# Mutations in an antibody Fv designed against a LysM domain-containing protein

The target is a LysM domain-containing protein from Bacteroidota.

Target sequence: MKINQFFKTNALAIAAIIFAGTTMSFKLAEKKAAPQDFYYNSSDISPNAFHNVANWNTTMPTDCSTEEPVRPCKVTVPEGSTLSSVLGSKTNSQVLAISQGYRPAP

Starting Fv, numbered sequentially along each chain: VH: QVQLVQSGAEVKKPGASVKVSCKASGYTFTKYYINWMRQAPGQGLEWMGWINAEDGGTTYADKFQGRVTFTLDTSISTAYMELSRLRSDDTAVYYCARSMLSKADNRLDKWGQGTLVTVSS VL: DVVMTQSPLSLPVTLGQPASISCRSSQSLLDSNGLNFLHWYLQKPGQSPQLLIYLSNIVRWGVPDRFSGSGSGTDFTLKISRVEAEDVGVYYCMQALQTPFTFGQGTKLEIK

Structure prediction before any mutation:
């Protein structure tokens, strides 16, 4: 279980310094957990396909761009949330609206 | 790739009209609005209105109502903006940009390169 | 019309340092679905504007992750965690909730 999160970058070294009056390695605060990115990896463009979590995984497709918004490319799930809650029961158009990038027609 | 290519620079006298074209390529033209903005030298951006490329419906910002007309030629995926009764304070770069009809959040995700219109005596 | 107010209007920044740009609207930009209809654009010198961030906090595909957006309702912020030379230009916020769509005055970011 991780109490902190967000913190990021450093590295690394929390510090045990100095109790004998002198040293400790300073532990650099490692940053908080990053939000998790999910990618639409399905050819399904039928109604309600885009909120179906089974159509998403963590592998970035090679064809994402800013061009024609046919399928979503990426959605970022904030720390403390889930893909299911971010997608909810959104329509395909609503999922596209919050998507970062798009994929062409299958 | 998606492109919006505008017509070249124009020099006009006060009282004249100007017509700027915006030719779209690389996407389905009729799924978008074409928005028109202008930017006077050294100043910010001002939205003039839009035209729905699906049905030709227009909205004009009140400031331009009565002086501006948006039209389409969907056979060549081109939008036009005509501004009449030009005055020196119409000197600006005019931009077209698209927004998707179905997303309704009106983001301007692709812009033309701009057309300088200079109005001087 | 919804009035958009940016601050600062001029933002000189040392390379590698953070930058923060504020945008305030005269009316709430939050829609019934909980989305903020606030978009950010960058106009680099001699170029047309380009979309950077939409719906207040969604970074456009291909924009570096040092850019972020936050805020809700009437107060919005664009942040750059470490400014690079290619970030120079004028940043505009735009409300897209109701016509006429309106822009902030712009924030000119330059390297000092």
């Amino acid at each position: 279980m991780k109490i902190n999160q967000f913190f990021k970058t450093n590295a690394l070294a929390i510090a045990a310094i100095i109790f004998a009056g002198t040293t400790m390695s300073f532990k650099l605060a490692e940053k908080k957990a990053a939000p998790q990115d999910f990618y639409y990896n399905s050819s399904d463009i039928s109604p309600n396909a885009f909120h179906n979590v089974a159509n998403w995984n963590t592998t970035m497709p090679t064809d994402c761009s800013t061009e024609e918004p046919v399928r979503p490319c990426k959605v970022t799930v904030p720390e403390g949330s889930t893909l299911s809650s971010v997608l909810g029961s959104k329509t395909n158009s609503q999922v596209l609206a919050i998507s970062q990038g798009y994929r062409p027609a299958p | 790739q998606v492109q919006l290519v505008q017509s070249g620079a124009e020099v006009k006298k006060p009282g004249a009209s100007v017509k700027v074209s915006c030719k779209a390529s690389g996407y389905t033209f009729t799924k978008y609005y074409i928005n028109w903005m202008r930017q006077a030298p050294g100043q910010g951006l001002e939205w003039m209105g839009w035209i729905n490329a699906e049905d030709g419906g227009t909205t004009y910002a009140d400031k331009f109502q009565g002086r501006v007309t948006f039209t389409l030629d969907t056979s060549i995926s081109t939008a036009y903006m005509e501004l009449s009764r030009l005055r020196s304070d119409d000197t600006a770069v005019y931009y077209c940009a698209r927004s998707m009809l179905s997303k309704a959040d009106n983001r301007l995700d692709k812009w033309g390169q701009g057309t300088l219109v200079t109005v001087s005596s | 019309d919804v009035v958009m107010t940016q601050s600062p209007l001029s933002l000189p920044v040392t390379l590698g340092q953070p930058a923060s740009i504020s945008c305030r609207s005269s009316q709430s930009l939050l829609d019934s679905n909980g989305l903020n209809f606030l978009h950010w654009y960058l106009q680099k010198p001699g170029q047309s504007p380009q979309l950077l961030i939409y719906l207040s906090n969604i970074v456009r595909w291909g924009v570096p992750d040092r850019f972020s957006g936050s805020g809700s309702g009437t107060d919005f912020t664009l942040k750059i965690s470490r400014v690079e030379a290619e970030d120079v230009g004028v940043y505009y916020c735009m409300q897209a909730l109701q016509t006429p769509f309106t822009f902030g005055q712009g924030t000119k970011l330059e390297i000092k």

All structures and outcomes here are computed rather than measured, and real binding may differ.

## Light-chain R to D at position 60 and W to Q at position 61

Light-chain R60 rests against target T66, while light-chain W61 lies across target M60, C64 to T66, C73, K74, Q100 and G101. Predicted affinity after mutation to D and Q, respectively, falls sharply from that of the starting design. The mutant cannot be placed reliably on the target. Losing the broad aromatic surface is a plausible cause, although the charge reversal may also contribute.

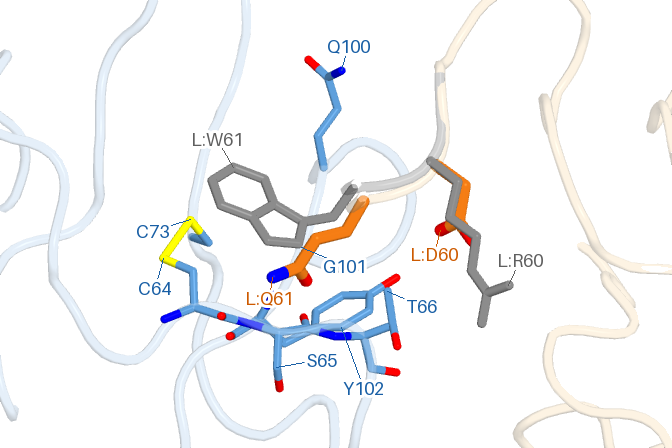
Light-chain R to D at position 60 and W to Q at position 61, overlaid on the earlier pose, with old side chains gray, new ones orange and target residues, including C64, T66 and Q100, blue. Throughout, dashed lines are the polar contacts of just the one model drawn; the text follows the consensus of the predictions, so the two can differ.

## Light-chain N to D at position 33 and R to L at position 60

Light-chain N33 grazes target Q94, and light-chain R60 contacts target T66. In silico, this mutant's affinity declines steeply relative to the starting design. No dependable pose emerges. Position 60 is again involved, suggesting that R matters there, but neither mutation is tested alone.

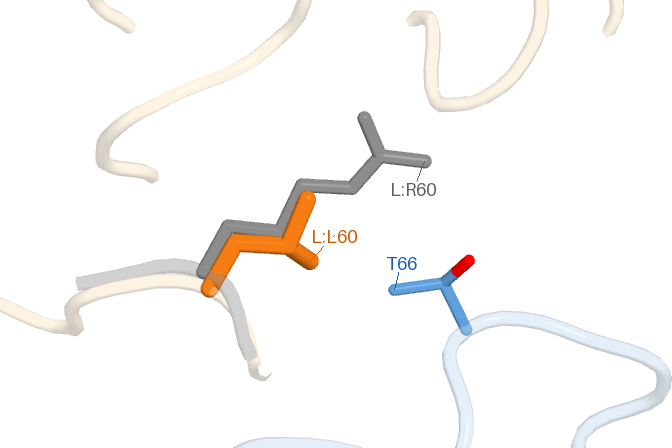
Light-chain R to L at position 60, beside target T66.

## Heavy-chain M to P at position 100

Heavy-chain M100, in CDR-H3, packs against target P69. With P here, the Fv is predicted to bind far more loosely than the starting design. Its placement is uncertain. Proline restricts the backbone and lacks an amide hydrogen, so it may distort the loop.

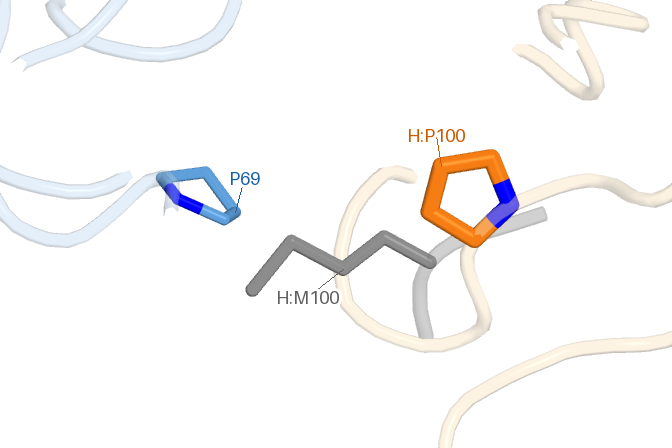
Heavy-chain M to P at position 100, beside target P69.

## Heavy-chain M to R at position 100 and K to G at position 103

Heavy-chain M100 meets target P69, while heavy-chain K103 lies against target L96 and A97 and hydrogen-bonds to Y102. Computed affinity following both mutations is maintained, and the starting design is retained. Heavy-chain R100 still covers target P69, and the heavy-chain G103 backbone bonds to target S93. These contacts may offset the missing lysine, or that side chain may contribute little.

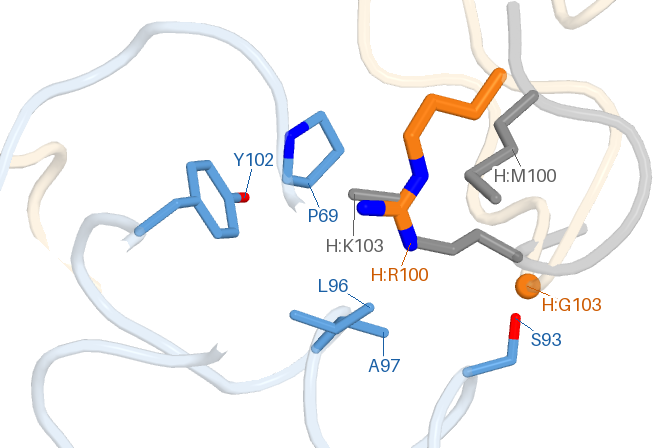
Heavy-chain M to R at position 100 and K to G at position 103, with target P69, S93, L96, A97 and Y102.

## Heavy-chain R to P at position 98 and light-chain I to Y at position 58

Heavy-chain R98 lightly contacts target T66 and E67, and light-chain I58 sits against target I98 and Q100. The mutant's modelled affinity drops far below that of the starting design. No convincing complex is obtained. Proline could disturb the base of CDR-H3, or the larger tyrosine could crowd the CDR-L2 contact.

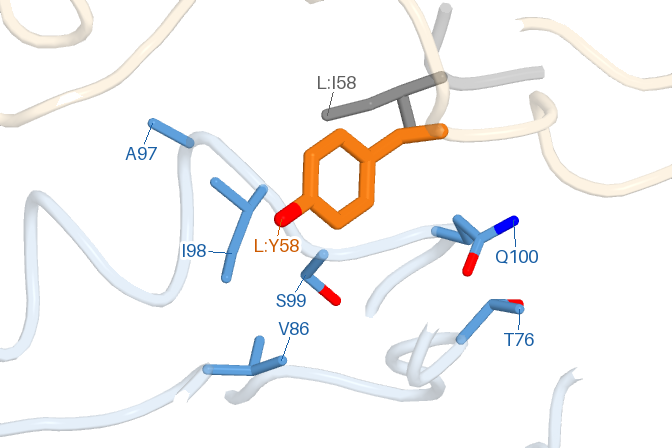
Light-chain I to Y at position 58, among target residues including I98 and Q100.

## Heavy-chain R to Y at position 107 and light-chain R to L at position 60

Heavy-chain R107 hydrogen-bonds to the target's A97 backbone and Y102, while light-chain R60 touches target T66. The mutant is expected to bind much more weakly than the starting design. Its pose is unresolved. Tyrosine probably cannot reproduce arginine's hydrogen bonds, though the light-chain mutation could also account for the loss.

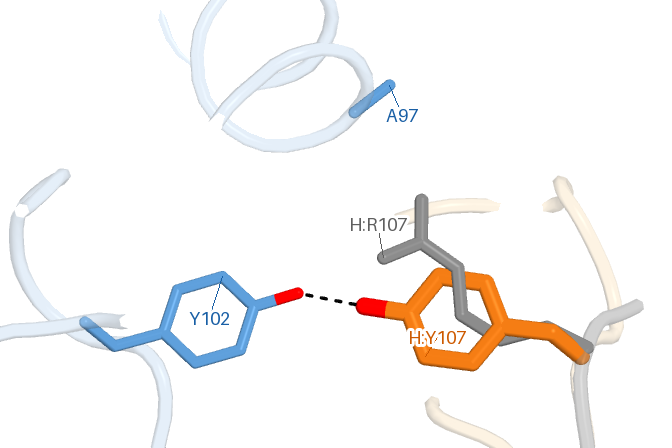
Heavy-chain R to Y at position 107, with target A97 and Y102.

## Heavy-chain D to S at position 55 and K to T at position 103

Heavy-chain D55, in CDR-H2, has no consistent target contact, whereas heavy-chain K103 engages target L96, A97 and Y102. Predicted affinity increases with these mutations, making this mutant the best design so far. Heavy-chain T103 keeps the packing on target L96 and A97 without the bond to Y102, and heavy-chain S55 remains unengaged. The contacts do not explain the gain.

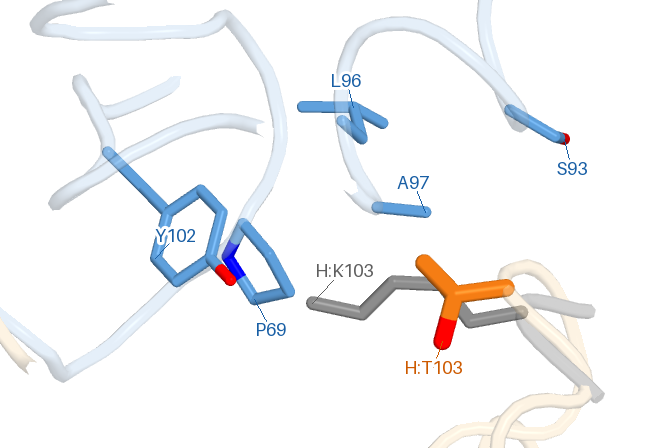
Heavy-chain K to T at position 103, near target L96, A97 and Y102.

## Light-chain L to F at position 55

Light-chain L55, in CDR-L2, only just reaches target A97. In silico, affinity improves over the best design so far, and the mutation is carried forward. Light-chain F55 packs against target A97 and I98, and light-chain L35 also meets target I98. The larger ring probably covers this nonpolar helical patch more fully.

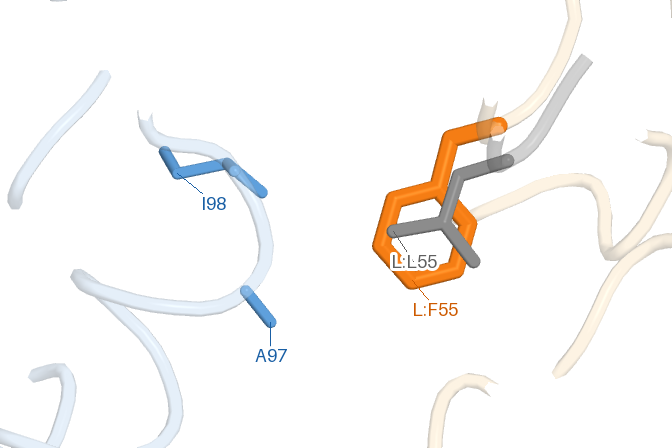
Light-chain L to F at position 55, with target A97 and I98.

## Heavy-chain M to L at position 100 and R to F at position 107

Heavy-chain M100 contacts target P69, and heavy-chain R107 bonds to target A97 and Y102. This mutant is predicted to bind far more loosely than the best design so far and is dropped. Heavy-chain L100 preserves the packing, but heavy-chain F107 merely brushes the arginine's partners, and light-chain F55 leaves target I98. The lost hydrogen bonds are the likeliest cause, although the mutations are not separated.

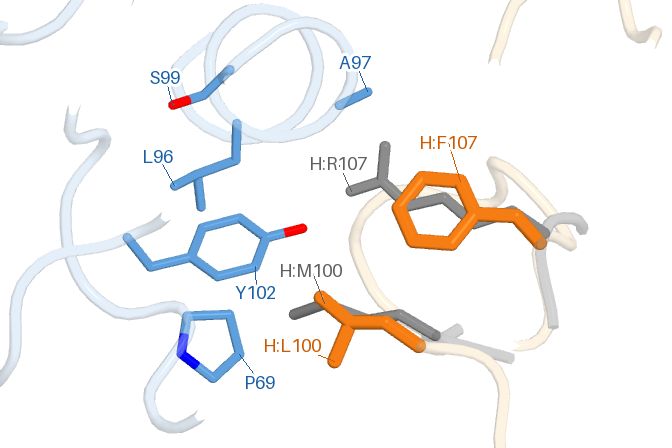
Heavy-chain M to L at position 100 and R to F at position 107, near target P69, A97 and Y102.

## Heavy-chain S to D at position 102 and T to L at position 103

Heavy-chain S102 now only skims target S93, while heavy-chain T103 rests on target L96 and A97. Computed affinity decreases against the best design so far, so neither mutation is kept. The heavy-chain D102 backbone bonds to target S93 and heavy-chain L103 extends its packing to that residue, but light-chain F55 loses target I98. Added charge or bulk may cost more than the new contacts return.

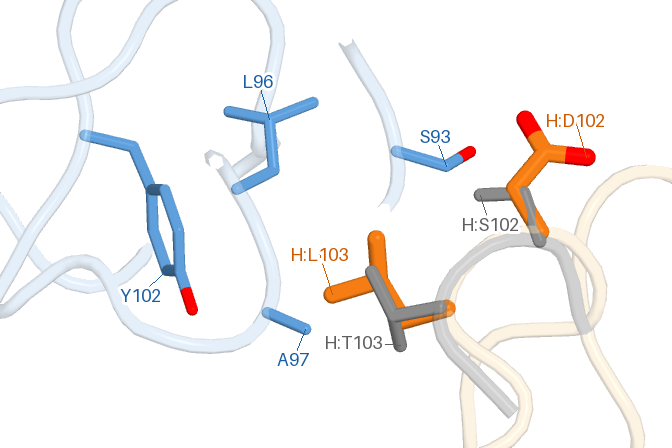
Heavy-chain S to D at position 102 and T to L at position 103, near target S93, L96 and A97.

## Heavy-chain D to S at position 109

Heavy-chain D109, in CDR-H3, has marginal contact with target T66. The mutant's modelled affinity is on par with the best design so far, which stands. Heavy-chain S109 makes no steady contact, and heavy-chain K110 loses its hydrogen bond to target T66 and salt bridge to E67. A new salt bridge between heavy-chain R98 and target E68 may compensate.

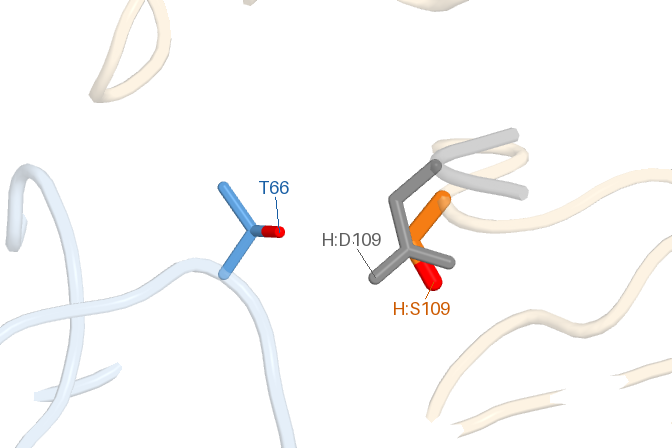
Heavy-chain D to S at position 109, beside target T66.

## Light-chain V to T at position 59

Light-chain V59 hydrogen-bonds through its backbone to target Q100. The mutant is expected to bind much like the best design so far and is not adopted. The similarly sized threonine keeps that bond and adds another to target Q100, perhaps merely replacing a bond to water.

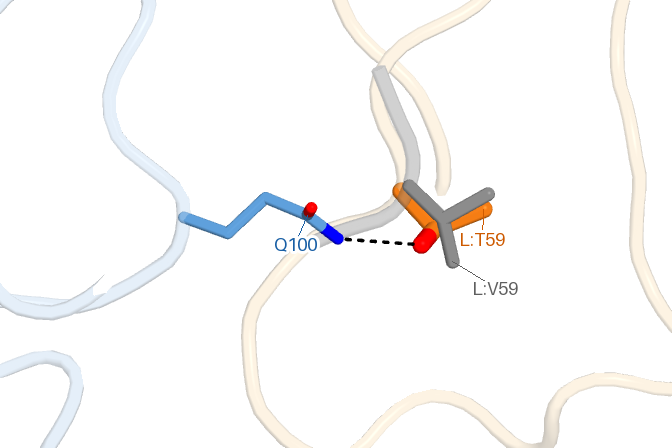
Light-chain V to T at position 59, beside target Q100.

## Heavy-chain Y to S at position 27

Heavy-chain Y27, in CDR-H1, makes glancing contact with target E68. Predicted affinity is maintained after the mutation, leaving the best design so far unchanged. Heavy-chain S27 has no stable target contact, and light-chain F55 slips off target I98. The tyrosine ring appears to add little.

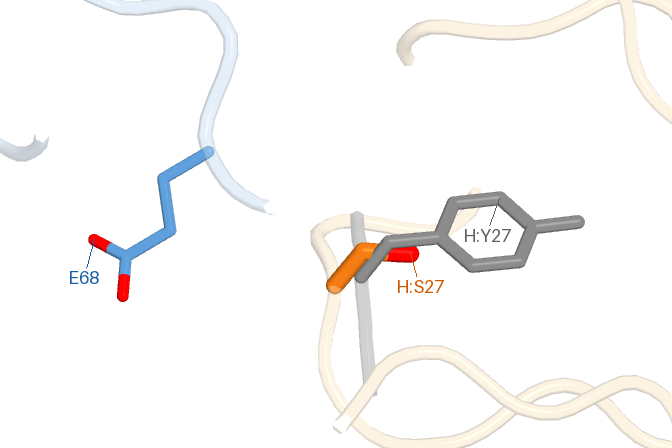
Heavy-chain Y to S at position 27, beside target E68.

## Light-chain F to W at position 55

Light-chain F55 lies over target A97 and I98. In silico, the mutant's affinity declines relative to the best design so far, and F stays. Light-chain W55 retains both contacts and adds a hydrogen bond to the target A97 backbone, so the contacts leave the decline unexplained. The indole may be too large to sit comfortably.

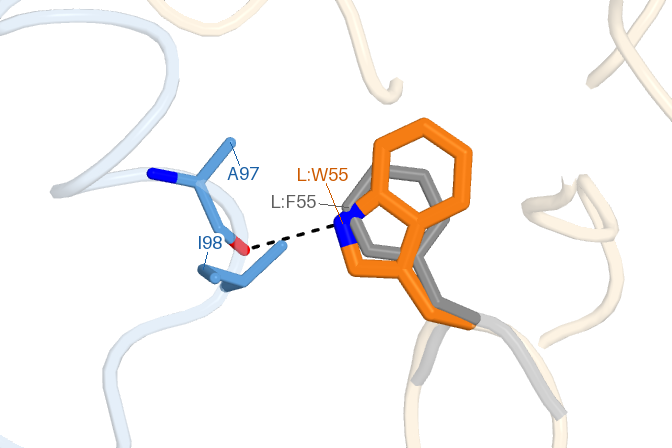
Light-chain F to W at position 55, with target A97 and I98.

## Heavy-chain D to M at position 105 and N to Q at position 106

In CDR-H3, heavy-chain D105 scarcely reaches target A97, and heavy-chain N106 has no persistent contact. The mutant is predicted to bind more tightly than the best design so far, and both mutations are kept.

Heavy-chain M105 packs against target L96, A97 and Y102, while heavy-chain Q106 stays unengaged. Heavy-chain T28 and S102 gain hydrogen bonds to target E68 and S93, respectively, and heavy-chain K110 settles against target T66. Heavy-chain T103 gives up its packing, and light-chain F55 loses target I98. Replacing a carboxylate with a flexible nonpolar side chain plausibly suits this patch, though neither mutation is isolated.

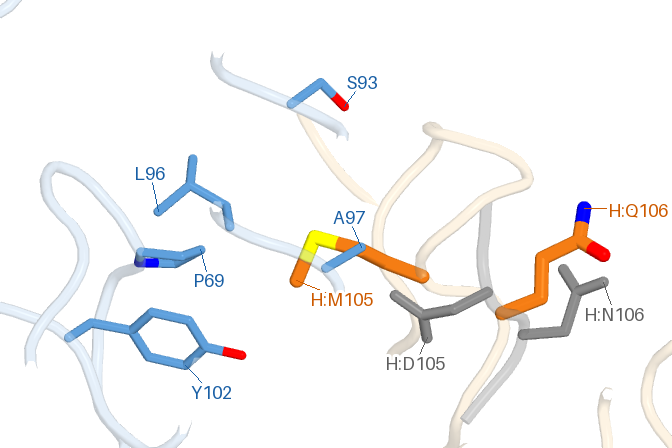
Heavy-chain D to M at position 105 and N to Q at position 106, near target L96, A97 and Y102.

## The resulting design and the target's preferences

The overall best design carries heavy-chain S55, T103, M105 and Q106 with light-chain F55. It is predicted to bind far better than the starting design, through a confidently modelled interface.

Final Fv: VH: QVQLVQSGAEVKKPGASVKVSCKASGYTFTKYYINWMRQAPGQGLEWMGWINAESGGTTYADKFQGRVTFTLDTSISTAYMELSRLRSDDTAVYYCARSMLSTAMQRLDKWGQGTLVTVSS VL: DVVMTQSPLSLPVTLGQPASISCRSSQSLLDSNGLNFLHWYLQKPGQSPQLLIYFSNIVRWGVPDRFSGSGSGTDFTLKISRVEAEDVGVYYCMQALQTPFTFGQGTKLEIK

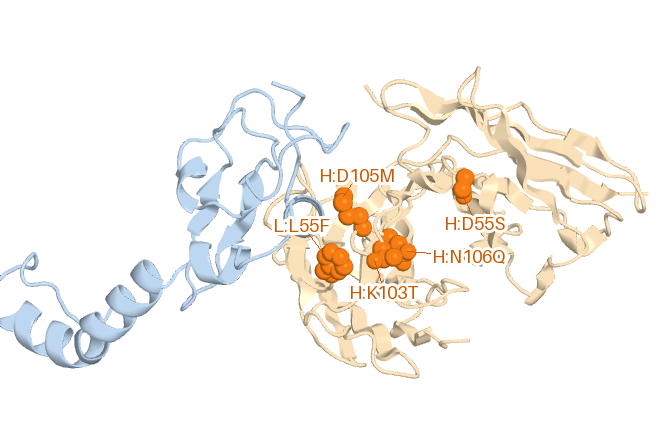
The final complex, with the target pale blue, the binder pale orange and side chains that differ from the start as orange spheres.

At the target's L96 to I98 helical patch, the predictions favor nonpolar side chains of suitable size: heavy-chain M105, light-chain L35 and I58, and F rather than L or W at light-chain position 55. They also favor keeping heavy-chain R107 as a hydrogen-bond donor to target A97 and Y102.

Along the target's C64 to P69 loop, the favored design retains the broad aromatic light-chain W61 and neighboring R60, a positive heavy-chain K110 facing target E67, and a long side chain at heavy-chain position 100 against target P69. The predictions argue against proline at that position. Paired mutations also suggest avoiding proline at heavy-chain position 98, tyrosine at light-chain position 58, and replacement of heavy-chain R107 or light-chain R60 and W61.